# Side-chain edits in a minibinder against PTS glucose transporter subunit IIA

The site on PTS glucose transporter subunit IIA combines a nonpolar patch of valine, phenylalanine, methionine and leucine with acidic and polar neighbours. A binder must cover the patch while accommodating groups that are costly to strip of water. All structures and outcomes here are model predictions rather than experimental findings.

Target sequence: MGLLDSLFAPSRPEAVAAEGRAGSIYAPATGEVVPLSQVSDPVFSQGMLGEGLAVRPASGVAYAPVSGAVTSVVASKHAVALRAEGGAEVLLHVGVDTVRLHGKGFTCFVDKGDPVTAGDALISFDQDQISGSGLDDTVIVTVTNSGETGPVRIICADSVRAGEPMLEISPRAYAGER

Starting binder, 74 residues: GEEELKENLRKLRDKVIERYGDENARRAFDLFIANPEKADYYSDIIILYLELRFPDSGEFVEELRRIVEEYKSQ

The binder meets the target through helix 2, helix 3 and the loop between them. Each step modifies the incumbent, the best design so far.

Step 1. R27Q/Y49I gives a poorer predicted binder than the starting design. On helix 2, Q27 still lies against target M48 but loses the hydrogen bond to target Q46. On helix 3, I49 keeps target L49 but no longer reaches target T144. Shorter reach may matter at either position, and both edits are dropped.

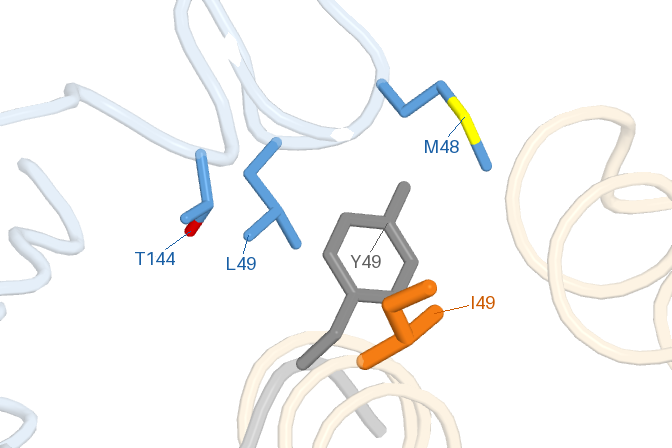
Binder edit Y49I, with the old side chain in gray, the new one in orange, and target M48, L49 and T144 in blue. The close-ups each come from a single predicted structure, whose polar contacts are dashed; the discussion ignores those that don't recur across predictions.

Step 2. With L31E/E51R, the modelled interface deteriorates, and the incumbent stays. On helix 2, E31 retains target P42 and V43 but loses M48, while binder position 51 only grazes target S72 before and after. A carboxylate on nonpolar surface is the likelier cost, although neither edit is tested alone.

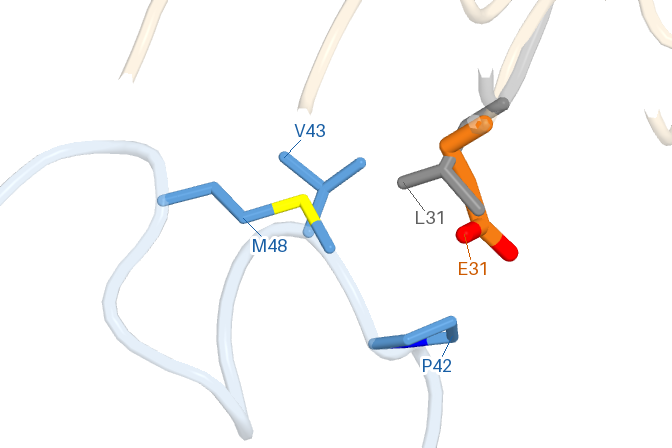
Binder edit L31E beside target P42, V43 and M48.

Step 3. R27E/L52K is predicted to diminish binding greatly and is discarded. The variant cannot be placed reliably, so its contacts are unknown. In the incumbent, binder R27 engages target Q46 and M48, and binder L52 rests on target T71, A81, E89, V90 and T144. Burying a lysine there may be costly, as may the charge reversal at 27.

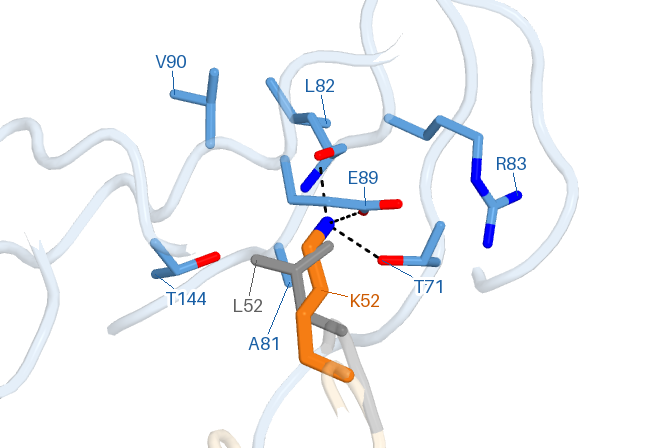
Binder edit L52K with target T71, A81, E89 and T144.

Step 4. The loop edit K38H yields a poorer predicted binder, so lysine stays. The salt bridge to target D41 gives way to a glancing contact with target D97, and binder Y42 loses its hydrogen bond to D41, though binder Y41 gains one. Histidine, shorter and mostly neutral, probably pairs less well with this acidic region.

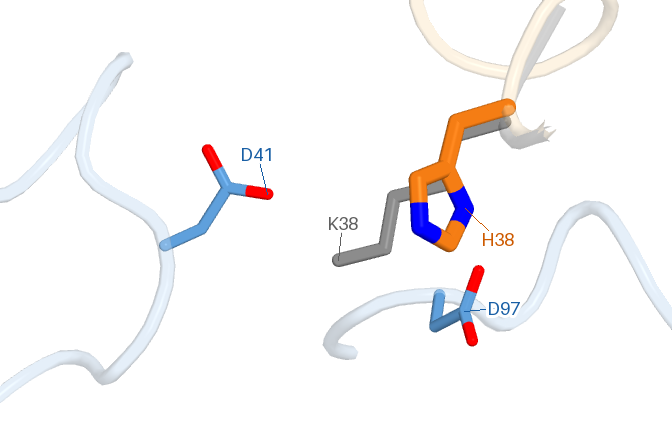
Binder edit K38H near target D41 and D97.

Step 5. L52V is predicted to boost binding and enters the incumbent. On helix 3, valine keeps target A81, E89 and T144 and adds L91, while giving up T71, V90 and a backbone hydrogen bond to target R83. Binder L48 gains target A79, V80 and A81, suggesting that the smaller residue lets its neighbour settle against the strands.

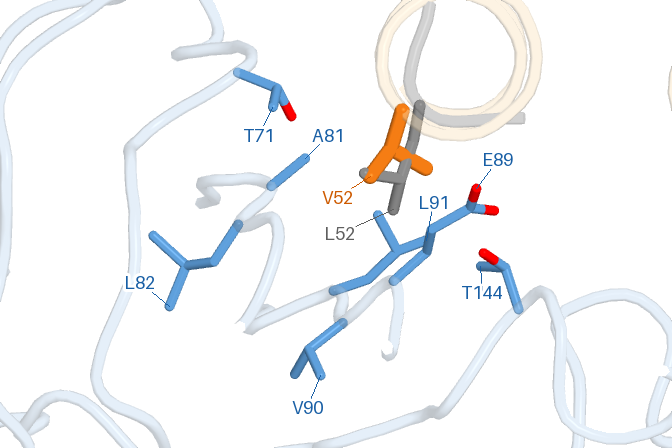
Binder edit L52V with target A81, E89, L91 and T144.

Step 6. R53L makes the modelled interface deteriorate sharply and is dropped. The helix 3 arginine forms salt bridges with target E89 and E148 and lies against T144 and N145, whereas leucine retains only N145. This single edit points to a need for a long, positive side chain here.

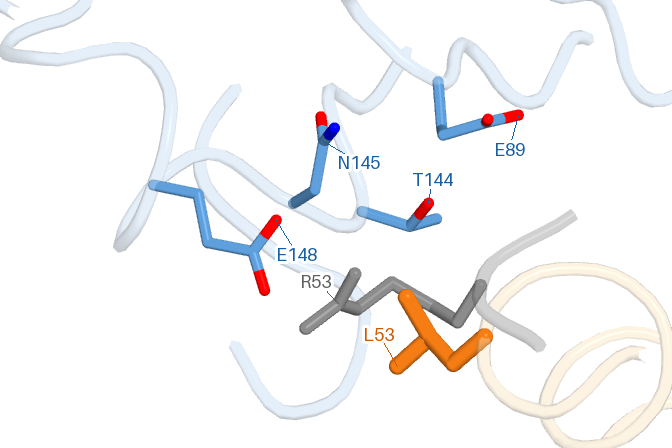
Binder edit R53L with target E89, T144, N145 and E148.

Step 7. Y42N produces a much poorer predicted binder, leaving the incumbent unchanged. The helix 3 tyrosine hydrogen-bonds to target D41, but asparagine makes no lasting contact, and the salt bridge from binder K38 to D41 also disappears. Polarity apparently cannot substitute for reach.

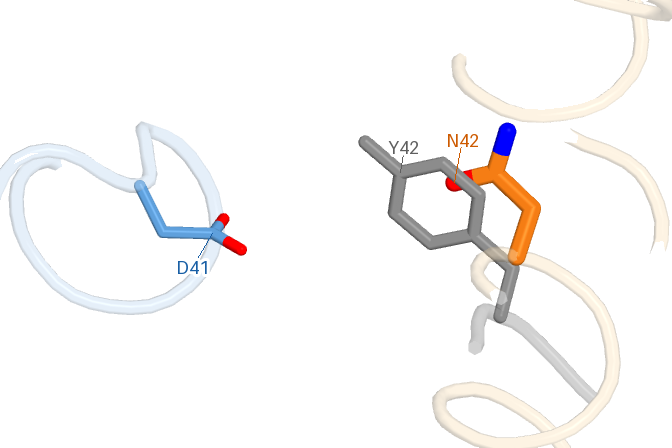
Binder edit Y42N near target D41.

Step 8. With Y41L/D44S, the modelled interface improves, and both helix 3 edits are carried forward. Binder Y41 contacts target D41, V43, D97 and V99, whereas leucine touches only V96 and V99. Binder D44 lies against target V74, which serine merely brushes. Removing a ring near the target's aspartates, or a charge beside its valine, could account for the gain.

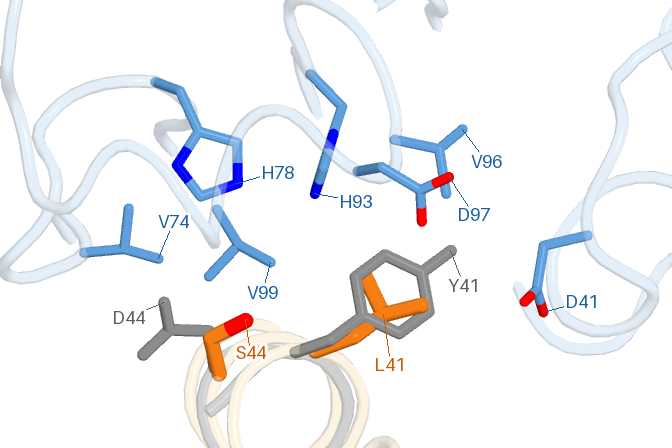
Binder edits Y41L/D44S with target D41, V74, V96, D97 and V99.

Step 9. Y42P/L48F is predicted to diminish binding severely and is set aside. No dependable bound arrangement emerges. Proline removes the hydroxyl that bonds to target D41 and may distort helix 3. Phenylalanine may be too bulky for the space binder L48 occupies against target S72, V74, V80 and A81.

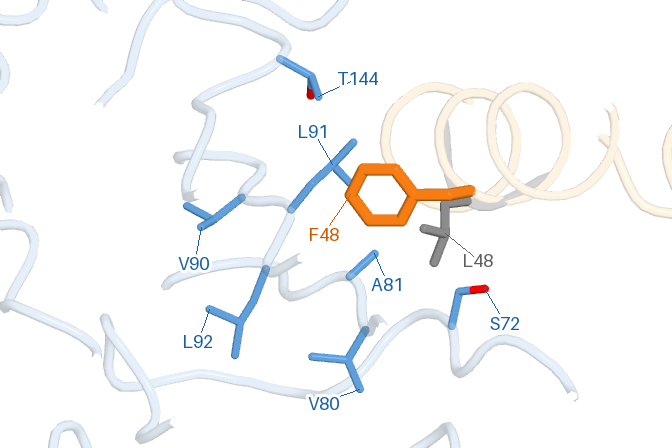
Binder edit L48F, superimposed on the earlier design's pose, with target S72, V80, A81 and L91.

Step 10. L48N is a far poorer predicted binder, so leucine remains. Asparagine hydrogen-bonds to target S72 and touches V74 and L91 but leaves V80 and A81, while binder V52 loses target L91. The new bond probably fails to repay the cost of putting an amide on largely nonpolar surface.

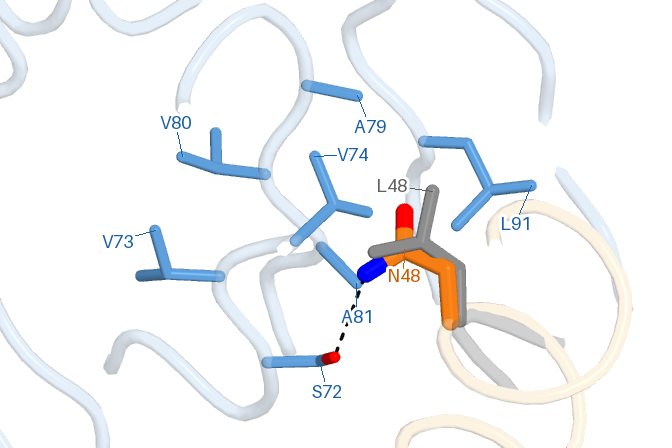
Binder edit L48N with target S72, V74, V80, A81 and L91.

Step 11. Under R27L/L41F/I47M/E51D, the modelled interface deteriorates, and none of the edits is kept. Binder F41 adds contacts with target D41, V43, F44 and D97. However, binder L27 loses the hydrogen bond to the target Q46 backbone, D51 lacks the salt bridge to target K112, and M47 finds no stable partner. The cause is unresolved, but broader contact at 41 does not secure a gain.

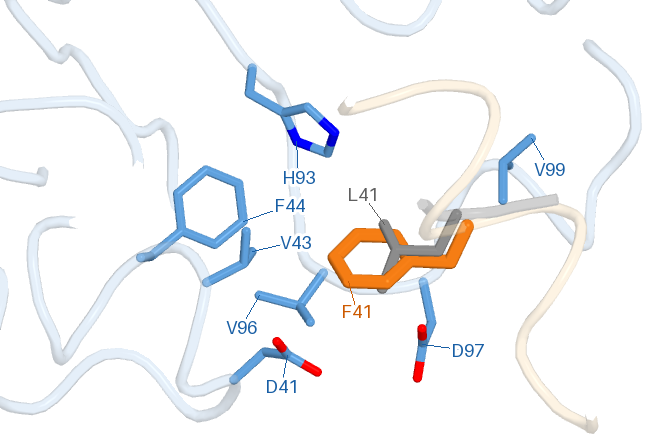
Binder edit L41F with target D41, V43, F44, V96 and D97.

Step 12. I45W is predicted to diminish binding greatly and is rejected. On helix 3, tryptophan keeps target V43, F44 and L49, adds H93 and hydrogen-bonds to D41. Meanwhile, binder L31 loses target V43, binder L41 loses target V96, and the K38 salt bridge to target D41 breaks. The large ring seems to gain contacts at its neighbours' expense.

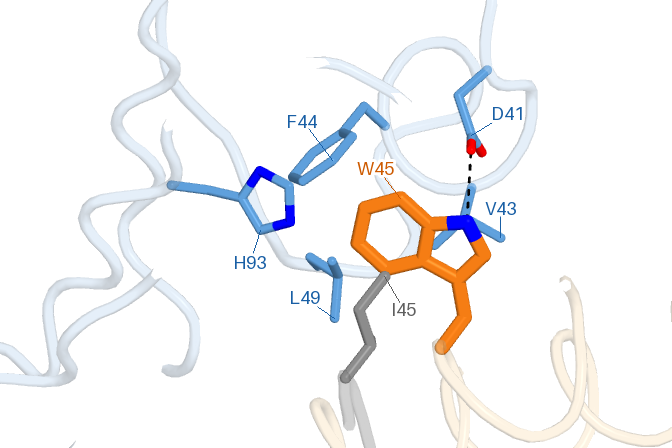
Binder edit I45W with target D41, V43, F44, L49 and H93.

Step 13. I45L/L48Y gives a poorer predicted binder, and the incumbent stands. Binder L45 preserves the isoleucine's contacts. Binder Y48 leaves target S72, V74 and V80 for L91 and a hydrogen bond to T144, and binder E51 loses its hold on target S72. This rearrangement makes tyrosine the likelier cause, without isolating it.

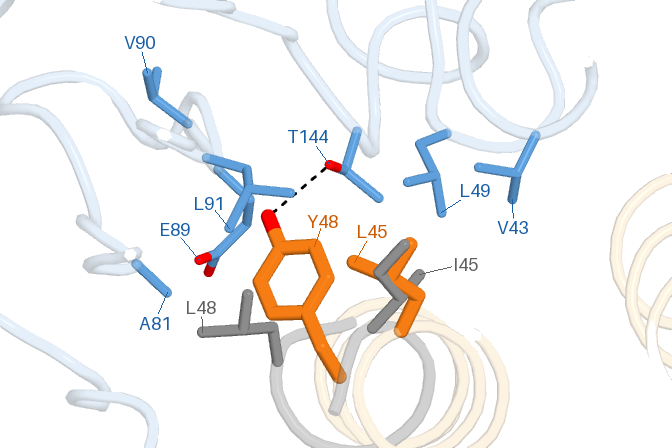
Binder edits I45L/L48Y with target V43, L49, A81, L91 and T144.

Step 14. A28M/L41S/E51Q/V52L is a better predicted binder and becomes the incumbent. On helix 2, M28 covers target V43, M48 and L49, where alanine hardly reaches M48. Binder S41 trades nonpolar contacts for a hydrogen bond to target D97, which also gains a salt bridge from binder K38. Binder Q51 keeps its bond to target S72 but loses target K112, and the restored L52 adds target T71, V90 and T144. No edit can take sole credit, and since valine is favored in step 5, leucine may either suit the new surroundings or be carried by the other edits.

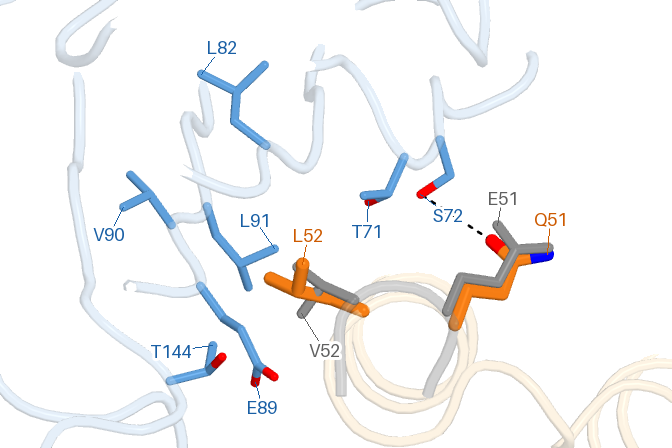
Binder edits E51Q/V52L with target T71, S72, V90, L91 and T144.

Step 15. With R27Q/L31Y/D40E/L48Y, the modelled interface deteriorates greatly, and the edits are discarded. Binder Q27 loses the bond to the target Q46 backbone, Y31 loses target V43, and E40 remains peripheral. Binder Y48 exchanges target S72 and A81 for A79 and H93. Rings may fit both leucine sites poorly, though the lost hydrogen bond could also contribute.

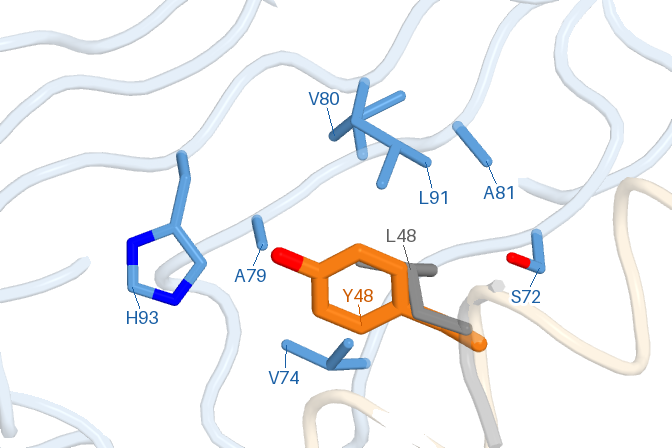
Binder edit L48Y with target S72, V74, A79, L91 and H93.

Step 16. N24W/Y49N is predicted to diminish binding sharply and is not adopted. On helix 2, W24 loses the hydrogen bond to the target M48 backbone and only skims that residue. Binder N49 scarcely reaches target L49 and T144, which tyrosine covers. Binder R27, M28 and L48 also lose contacts, suggesting a wider loosening that cannot be assigned to either edit.

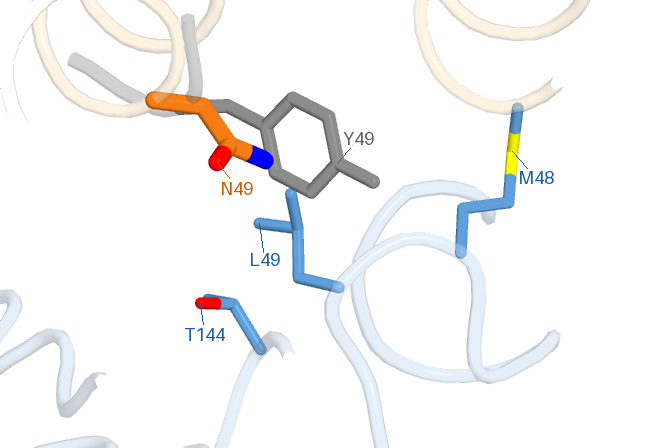
Binder edit Y49N near target M48, L49 and T144.

The best design is the incumbent from step 14. It carries A28M/Y41S/D44S/E51Q relative to the start and is a far better predicted binder, with a confidently modelled interface.

Final sequence: GEEELKENLRKLRDKVIERYGDENARRMFDLFIANPEKADSYSSIIILYLQLRFPDSGEFVEELRRIVEEYKSQ

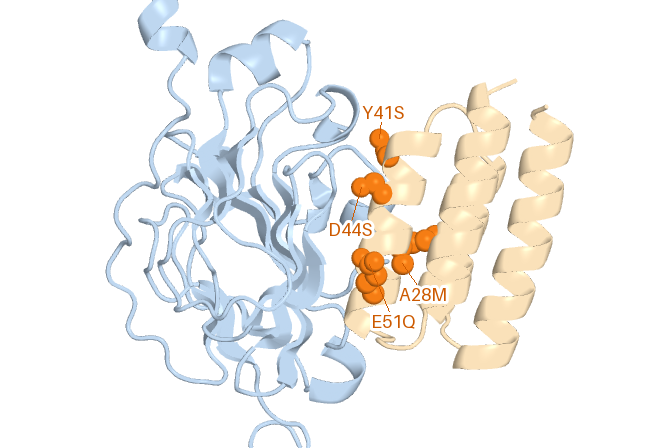
The final complex, with the target in pale blue, the binder in pale orange, and side chains that differ from the start as orange spheres.

For this target, the predictions favor a nonpolar centre built largely from medium-sized side chains. Binder M28, L31 and I45, joined by Y49, cover the patch around target V43, F44, M48 and L49. Leucine at binder position 48 and leucine or valine at 52 cover the strands around target A81 and L91.

Around this centre, single edits support binder R53 against target E89 and E148, and binder K38 and Y42 against target D41. Evidence from combined edits is less direct, but is consistent with small residues at binder positions 41 and 44 and hydrogen-bonding side chains at 24, 27 and 51. The predictions disfavor removing the positive charge at 38 or 53, shortening Y42, and placing tryptophan at 45 or asparagine at 48. More tentatively, they also disfavor aromatic rings at 48 and charges at 31 or 52.